The target is a DUF3791 domain-containing protein from Bacteroides, and its sequence, possibly one domain of the whole, is MNNQKTNLQMPDVNELNFTIALISEFSKRFNLGQKQAFNYINRFKGMQFLRNHYQSLHTQSFDDAIDDILTVCQHNGGKLK
The starting binder is an antibody Fv, given as VH and then VL, with each chain numbered sequentially from its own first residue: VH: QVQLQESGPGLVKPSETLSLTCAVSGYSSLFDYILGWIRQPPGKGLEWIGSIYQIGFTSYNPSLKSRVTISVDTSKNQFSLKLSSVTAADTAVYYCAGGLAYQLYFDNWGQGTLVTVSS VL: QSVLTQPPSVSAAPGQKVTISCSGSSSNIVGDYFSWYQQLPGTAPKRLIYDNNKRSSGIPDRFSGSKSGTSATLGITGLQTGDEADYYCGTIGIDLEAVFGGGTKLEIK

Modelled complex:
């Protein structure tokens, strides 16, 4: 078995595009800057949840995916409602 | 396992561009990691220069923002710093650093490289 | 000038304890989560504490962190001569701008 070097990789293009769009829609919904929305989602484990559940999340509407993300963030200390 | 190492010229003339690269190993995806540059003038404290966060967001120190570019070359496992129009005030040890994207700060640091700005 | 203010130095004898403060000026600029870094002479910084009070892997429990409002505190008990170093607090604000405190030199007498 060969030891492969781990290279820096960009995320899959579809997952990246979904993530950017979700952050933009989250930003609009909560009237935040895009960096602020990203920071909130990331800080309260929402980005980890998105990464781990991309396959199911990307089949939902953005509103439903954001509701799931918001619930995760709230459980981890986030204050947005 | 995760290793970061800075490289670049140790001497830069005033008004020129400081250019450094950081070789990165042990990371699997930029989606899971953040990468940044931090400097430390001799005898002084740490100063954050800028970061690339997951999904490609970049942030720069406002005091340096007009002079700084950070970029990534995934084919070479490197990310770079360019700081234009340098002066003696830019003399410092420059560190590259990385961390897990879901944590708030940098976990792995390069050894640092001294860059002197002098004629 | 730093958004995060630390004392320039603290000192104590081996076996004693110290605390190092990190005072922030505004919650909108200073984030809610602090990290602490140790920089031994001639070396790169090493993260000791993240998320205010969580120790990095391999950091002994004599290092502790806490937060109150926009201020953070690093505690070190059972001081050893190898603890002589510079200590920095750090945070990432809501706009993804990182900031470090000015640093505190710990001297062990």
């Amino acid at each position: 078995m060969n030891n492969q070097k781990t290279n820096l990789q960009m995320p899959d293009v579809n997952e990246l595009n979904f993530t950017i769009a979700l952050i933009s829609e989250f930003s609009k919904r909560f009237n935040l800057g895009q960096k602020q929305a990203f920071n909130y989602i990331n800080r309260f484990k929402g980005m980890q949840f998105l990464r781990n559940h991309y396959q199911s999340l990307h089949t939902q509407s953005f509103d439903d995916a954001i509701d799931d993300i918001l619930t995760v963030c709230q459980h981890n200390g986030g204050k947005l409602k | 396992q995760v290793q970061l190492q800075e490289s670049g010229p140790g001497l830069v003339k005033p008004s020129e561009t400081l250019s450094l690269t950081c070789a990165v190993s042990g990371y699997s995806s930029l989606f899971d990691y953040i990468l940044g540059w931090i400097r430390q003038p001799p005898g002084k404290g740490l100063e954050w220069i800028g970061s690339i966060y997951q999904i490609g967001f970049t942030s720069y120190n406002p005091s340096l923002k007009s002079r700084v570019t950070i970029s990534v070359d995934t084919s070479k496992n490197q990310f770079s710093l360019k700081l234009s129009s340098v002066t003696a005030a830019d003399t410092a040890v420059y560190y590259c650093a990385g961390g897990l994207a879901y944590q708030l700060y940098f976990d792995n640091w390069g050894q640092g490289t001294l860059v002197t700005v002098s004629s | 000038q730093s958004v995060l203010t630390q004392p320039p130095s603290v000192s104590a004898a081996p076996g004693q304890k110290v605390t190092i403060s990190c005072s922030g000026s505004s919650s909108n600029i200073v984030g809610d989560y602090f990290s602490w870094y140790q920089q031994l002479p001639g070396t790169a910084p090493k993260r000791l504490i993240y998320d205010n009070n969580k120790r990095s892997s391999g950091i002994p429990d004599r290092f502790s962190g806490s937060k109150s409002g926009t201020s953070a505190t690093l505690g070190i008990t059972g001081l050893q001569t190898g603890d002589e170093a510079d200590y920095y607090c750090g945070t990432i604000g809501i706009d993804l701008e990182a900031v470090f405190g000015g640093g505190t030199k710990l001297e062990i007498k």
The structures and the outcomes described here are all computed, expressing a structure prediction model's view of the interface and not a laboratory result.

The first design carried one replacement, VL G31R, in CDR-L1. G31 had no lasting contact with the target, so the change tested whether a long, positively charged side chain could find a partner there. The model's prediction was that G31R weakens the interface with the target, and the template stayed as it was. R31 found no stable partner either, although VH L104 now rested against target R43. A likely reason is charge: the new arginine lies in the neighborhood of R43, which is also positive, and like charges repel.

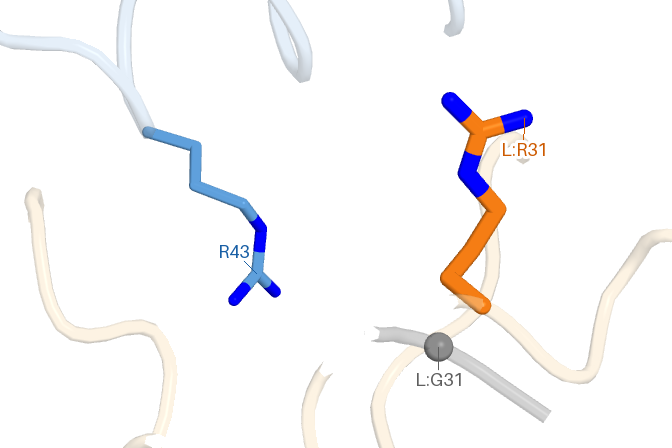
VL G31R, with the old side chain in gray, the new one in orange and target residue R43 in blue. Only one of the repeated predictions is pictured each time, with dashes for its possible hydrogen bonds; the discussion ignores those that don't recur across predictions.

The second design combined two replacements in CDR-L3, VL I92Y and VL D95N. In the template I92 made no steady contact, while D95 formed a hydrogen bond with target Q36. With the template as reference, the predicted affinity of the binder for the target decreased, and the pair was not kept. This happened even though Y92 reached target N39 and hydrogen-bonded to R43, and N95 kept the bond to Q36. VH Y102, meanwhile, lost its contact with target M47. The pair cannot be separated, but one plausible cost is the negative charge of D95, which asparagine lacks, on a binding surface that includes the basic residues K35 and R43.

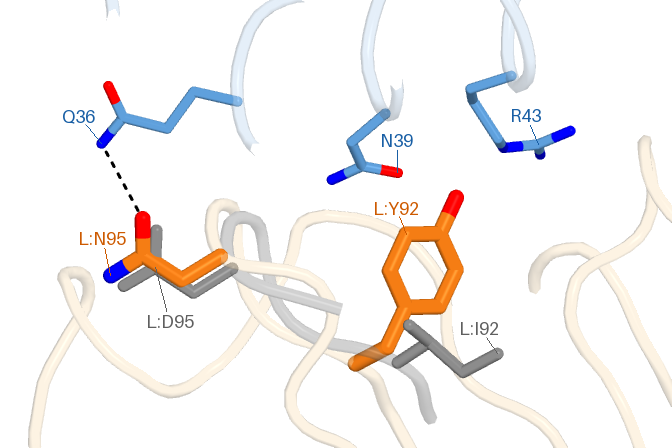
VL I92Y and VL D95N, shown with target residues Q36, N39 and R43.

Next came VH Y53F in CDR-H2 together with VL I94L in CDR-L3. Y53 lay against target F38. I94 touched the side of target Q36, and its backbone hydrogen-bonded to N39. The double variant was predicted to bind the target about as well as the template, which therefore remained in place. F53 still covered F38, and L94 kept the backbone bond to N39 but let go of Q36. Elsewhere, VH S59 lost its hydrogen bond to K35 and VH Y102 its contact with M47. The tolerance at position 53 probably reflects the aromatic ring, which both residues have; the tyrosine's hydroxyl had no recorded partner to lose.

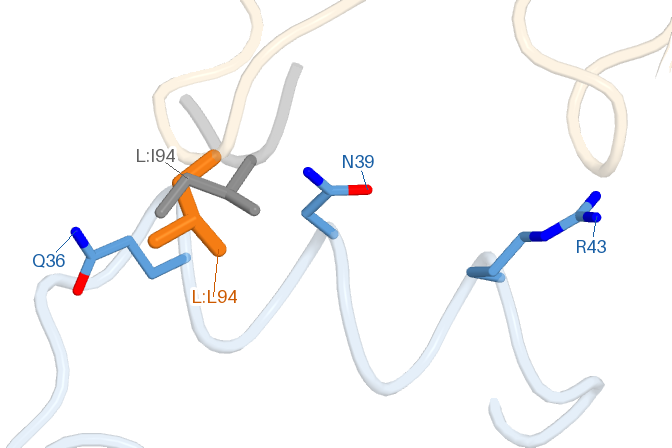
VL I94L, shown with target residues Q36, N39 and R43.

The fourth design paired VL Y33W in CDR-L1 with VL D95Q in CDR-L3. Y33 rested on target R43, and D95 held its hydrogen bond to Q36. The prediction was a binder that, compared to the template, grips the target far less firmly, so the template was unchanged. The model did not settle on a trustworthy arrangement of the two chains against the target, so no new contacts can be read. Tryptophan is bulkier than tyrosine and may not fit the same space, but the loss of charge at position 95 could matter as much, and this design does not divide the blame.

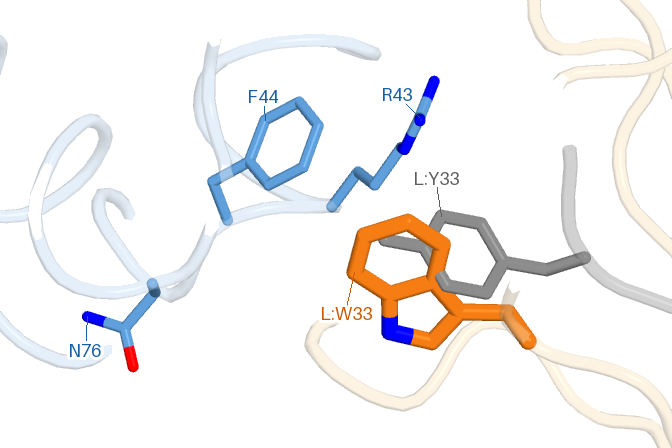
VL Y33W, shown with target residues R43, F44 and N76.

The fifth design replaced a single CDR-L3 residue, VL G93D. G93 has no side chain to offer, and its link to the target was a backbone hydrogen bond to N39. Binding was evaluated computationally for G93D, which helped: the design was predicted to be better than the template and became the new template. The listed contacts do not explain why, since D93 made the same backbone bond and its side chain touched nothing on the target. An attraction acting at a distance, between the new negative charge and the target's basic residues, is a reasonable guess.

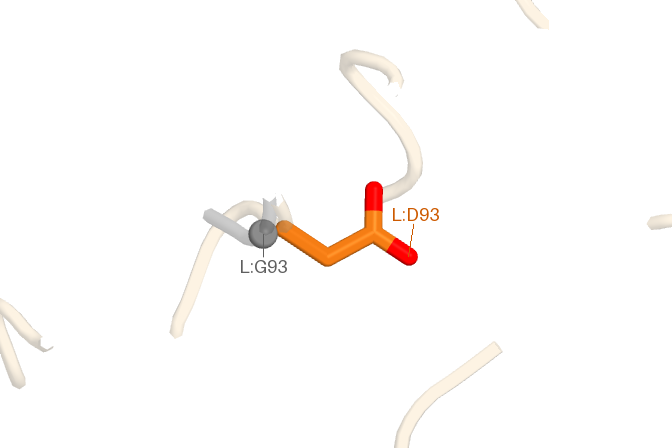
VL G93D, where no target residue lies close enough to be drawn.

With D93 in place, the next replacement was VL I29K in CDR-L1. I29 nestled against target L32 and Y40, a largely greasy contact. The model predicted that I29K weakens the interface with the target, and the template was retained. K29 had no lasting contact, and the neighboring VL V30 also came away from target N39 and Y40. The likely reason is that a charged, flexible lysine is a poor substitute for a hydrophobic side chain against leucine and tyrosine.

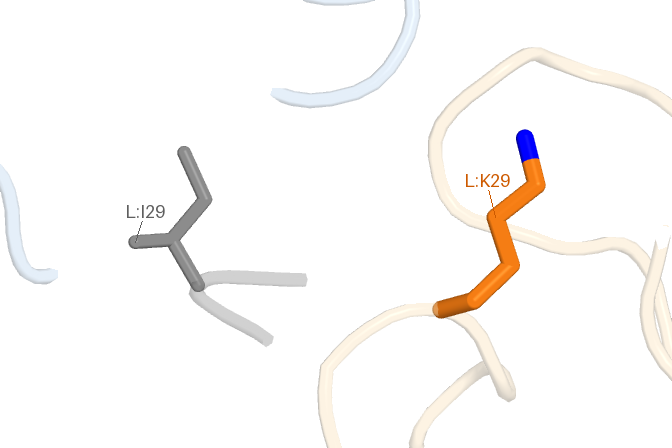
VL I29K, with the old binder laid onto the new pose and no target residue close enough to be drawn.

The following design changed VH F57L in CDR-H2. F57 was a broad contact, its ring touching target I23, Q34, K35 and F38. Relative to the template, predicted affinity was maintained, and with no gain the template did not change. L57 kept only F38 from that group. Leucine is smaller but still hydrophobic, which suggests that covering F38 is the more important part of this residue's work and that the wider reach of phenylalanine is of less consequence.

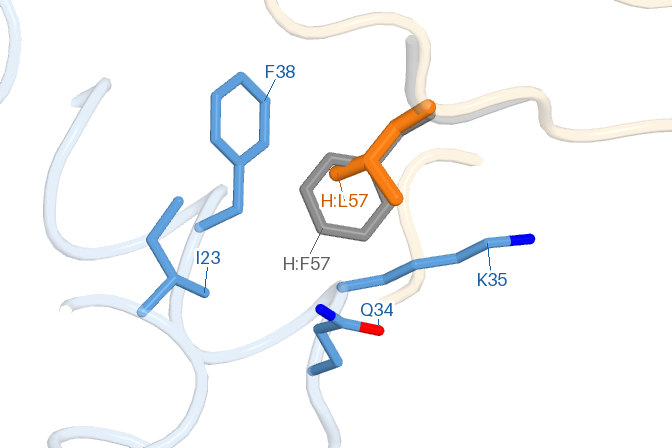
VH F57L, shown with target residues I23, Q34, K35 and F38.

Position 93 of VL was then revisited with D93M. The aspartate's known contribution was the backbone hydrogen bond to target N39, with its side chain free of the target. The D93M variant was predicted to bind the target less tightly than the template, so aspartate stayed. M93 preserved the backbone bond, and VH Y27 and F31 even gained contacts with target L8 and M47. Contacts therefore do not account for the loss. Methionine does remove the negative charge, which agrees with the guess made when aspartate was introduced.

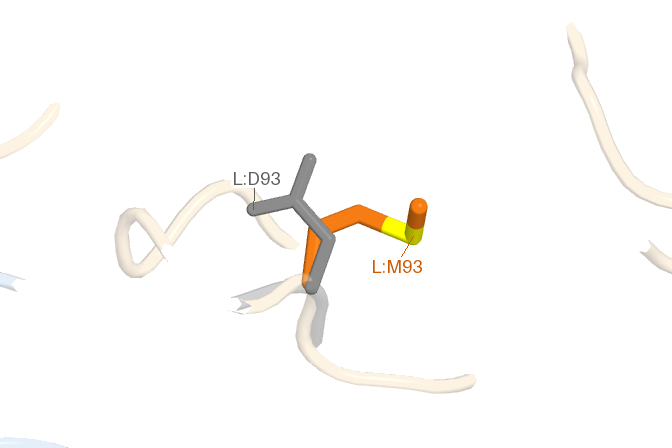
VL D93M, where no target residue lies close enough to be drawn.

Another double design joined VH S59R in CDR-H2 to VL L96H in CDR-L3. S59 hydrogen-bonded to target K35, and L96 sat against K35, F38 and N39. The prediction was a binder that grips the target much less firmly than the template, and neither replacement was adopted. The modelled pose was again too uncertain for its contacts to be interpreted. One likely problem is that R59 would bring a positive charge to where serine had met the positively charged K35, though histidine's poorer match to a greasy site may also have contributed.

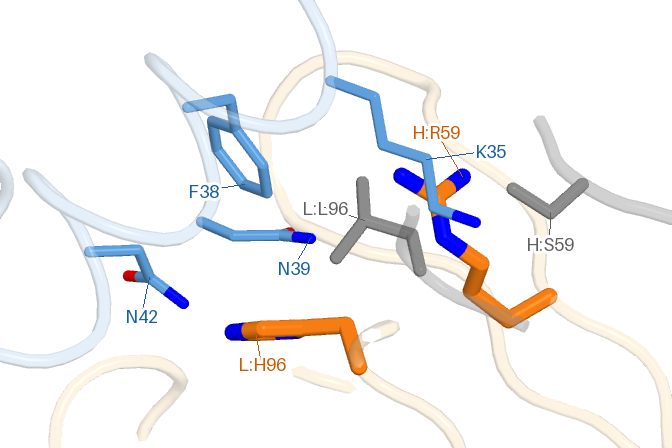
VH S59R and VL L96H, shown with target residues K35, F38, N39 and N42.

The next design placed VH G56I in CDR-H2 and VH Q103E in CDR-H3. Neither G56 nor Q103 had a steady contact with the target. Binding was evaluated by the model for the pair, which helped, and the design became the new template. I56 settled against target I23 and F38, while E103 came only marginally within reach of R43. Around them, VH V24 met L8, L30 met Q9 and F31 met L16, whereas Q54 lost its hydrogen bond to N42 and I55 its contacts with L16 and T19. A hydrophobic side chain where there had been none is the likeliest source of the gain, but the two replacements were never tested apart.

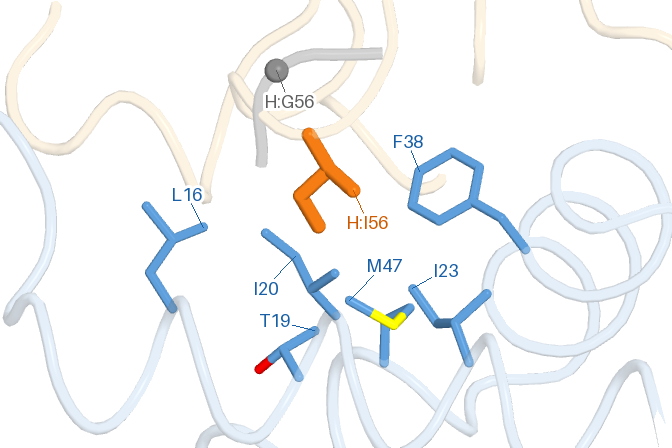
VH G56I, shown with target residues L16, T19, I20, I23, F38 and M47.

On this template, VL I92F and VL L96V were introduced together in CDR-L3. I92 only grazed target R43, while L96 covered K35, F38 and N39. The model predicted that the pair greatly weakens the interface with the target, and the template was kept. F92 had no stable contact, and V96 held K35 and N39 but no longer met F38. On the VH side, F31 lost a backbone hydrogen bond to R51, T74 left Q9 and Y102 left Q48, while Y27 gained L8. Valine is shorter than leucine, which may explain the lost contact with F38, but the share owed to each replacement is unknown.

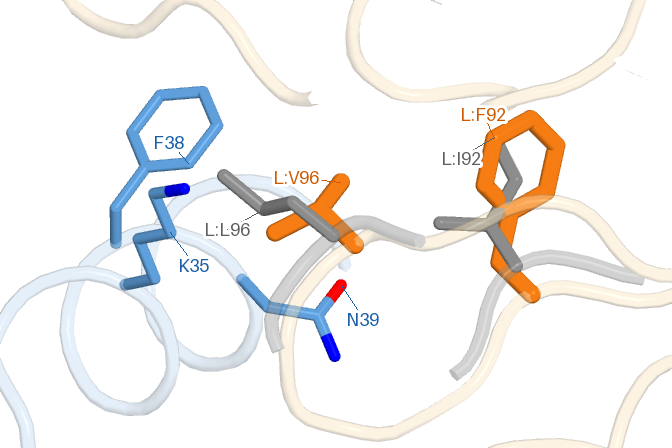
VL I92F and VL L96V, shown with target residues K35, F38 and N39.

In CDR-H3, VH A101V was tried alone. The backbone of A101 hydrogen-bonded to target N42, and its small side chain made no listed contact. Predicted affinity, with the template as reference, was maintained, and alanine stayed. V101 kept the backbone bond and added a contact with F38. In exchange, I56 moved off I23 and F38 onto L16, and F31 gained T19 but lost its backbone bond to R51. The added bulk seems to have traded one hydrophobic contact for another, with little net effect.

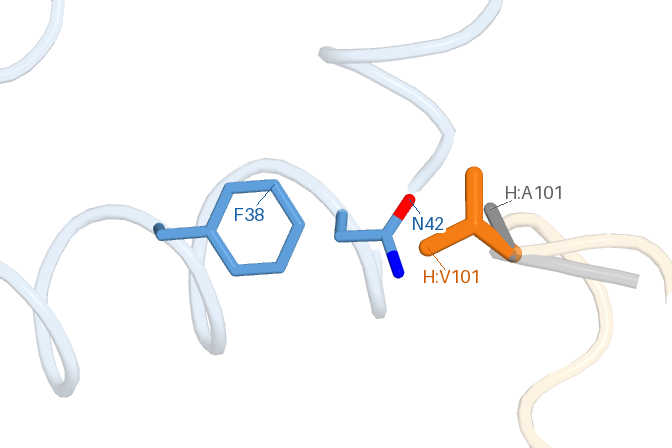
VH A101V, shown with target residues F38 and N42.

VH F31H in CDR-H1 was next combined with VL I29R in CDR-L1. F31 was surrounded by target P11, E15, L16 and R51, with a backbone hydrogen bond to R51 as well. I29 lay lightly against L32 and Y40. The double variant was predicted to bind the target less tightly than the template, which was left unaltered. H31 kept P11, E15 and R51 but lost L16 and the backbone bond, and R29 found no steady partner. Both changes put a more polar side chain where a hydrophobic one had been, a likely cost, though the pair does not show which mattered more.

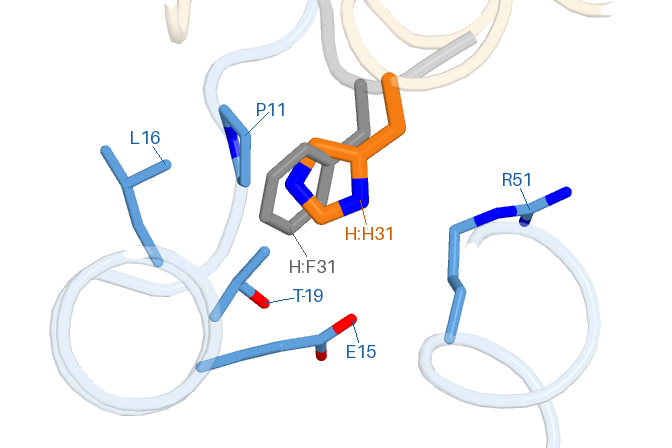
VH F31H, shown with target residues P11, E15, L16, T19 and R51.

Attention then turned to CDR-H2 and VH Q54S. In this template Q54 touched target F38, its earlier hydrogen bond to N42 having already gone. Q54S was predicted to yield a binder that, compared to the template, grips the target more firmly, and it became the new template. S54 still touched F38. F31 gained T19 but lost its backbone bond to R51, and I56 exchanged I23 and F38 for I20. A plausible reason is size: the shorter serine may leave its neighbors more room to settle, while giving up no contact of its own.

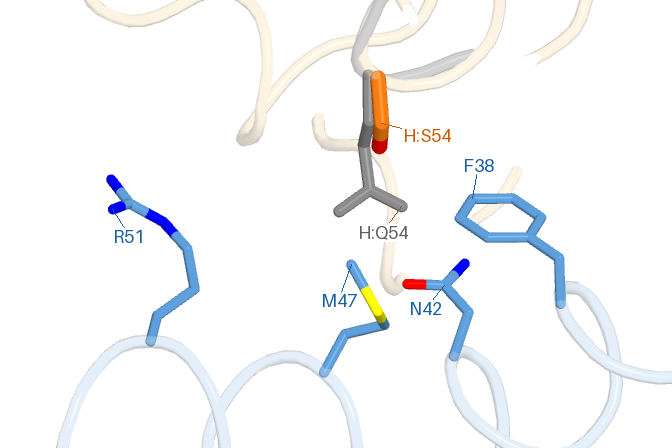
VH Q54S, shown with target residues F38, N42, M47 and R51.

One more design joined VH L30I in CDR-H1 to VL Y33V in CDR-L1. L30 shared a backbone-to-backbone hydrogen bond with target Q9 and also touched Q9 and M10, while Y33 rested on R43. Binding was evaluated by the model for the pair, which hurt it, so the template stood. I30 kept all its contacts and added L8, V33 still touched R43, and VH T74 exchanged Q9 for M10. The contacts alone do not explain the loss. Valine does lack tyrosine's large aromatic surface, which may make for a poorer contact with R43.

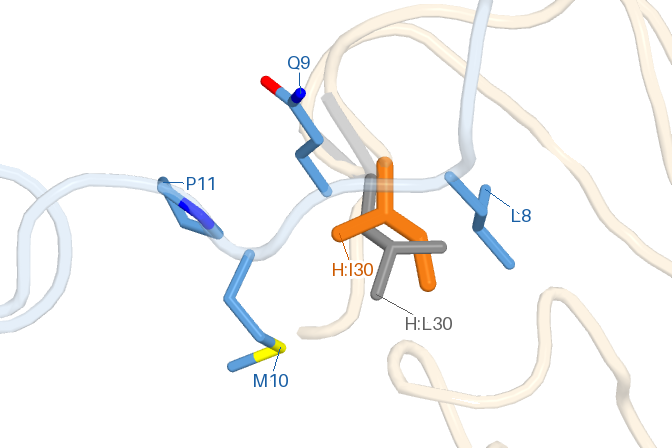
VH L30I, shown with target residues L8, Q9, M10 and P11.

The best design overall was therefore the one that added VH Q54S to VL G93D, VH G56I and VH Q103E, and it was predicted to be far better than the starting binder: VH: QVQLQESGPGLVKPSETLSLTCAVSGYSSLFDYILGWIRQPPGKGLEWIGSIYSIIFTSYNPSLKSRVTISVDTSKNQFSLKLSSVTAADTAVYYCAGGLAYELYFDNWGQGTLVTVSS VL: QSVLTQPPSVSAAPGQKVTISCSGSSSNIVGDYFSWYQQLPGTAPKRLIYDNNKRSSGIPDRFSGSKSGTSATLGITGLQTGDEADYYCGTIDIDLEAVFGGGTKLEIK

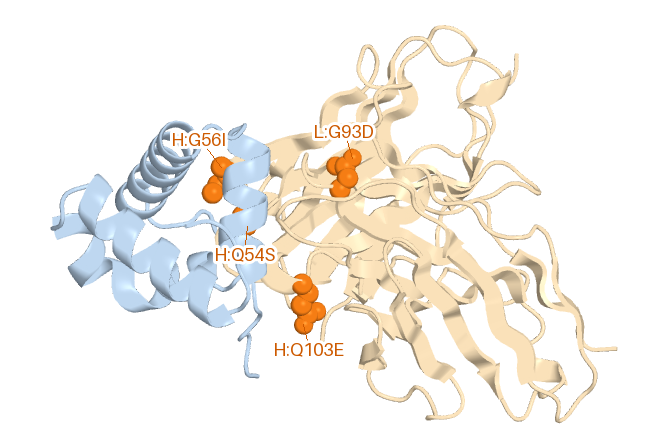
The whole final complex, with the target in pale blue, the binder in pale orange, and the side chains changed from the start (VH Q54S, G56I and Q103E, and VL G93D) as orange spheres.

Taken together, the predictions favor a binder that lays a hydrophobic and aromatic surface across target F38 and its surroundings. In VH CDR-H2, position 53 wants an aromatic ring, with tyrosine and phenylalanine apparently interchangeable. Position 57 wants a hydrophobic side chain, either phenylalanine or leucine. Isoleucine at 56 is favored, though it was tested only alongside Q103E, and a small polar serine suits position 54 better than glutamine. In CDR-H1, F31 fills a mostly greasy site near P11, L16 and T19, and histidine there came with a loss, though in company. D32 forms a salt bridge with R51 that no design tested.

In VL, position 29 should stay hydrophobic to meet L32 and Y40: lysine alone was predicted to be worse, and arginine did no better as part of a pair. Tyrosine at 33 is the safest choice over R43, since neither the larger tryptophan nor the smaller valine appeared in a successful pair. Aspartate is favored at 93 over both glycine and methionine, probably for its charge. Aspartate at 95 and leucine at 96 are also best kept, although every change to them was made in company.

What to avoid is chiefly extra positive charge facing this target's lysine and arginine residues. G31R and I29K were each predicted to be worse on their own, and S59R belonged to a pair that fared far worse. New contacts are not a sufficient guide either, because several designs gained them and were still predicted to bind less well.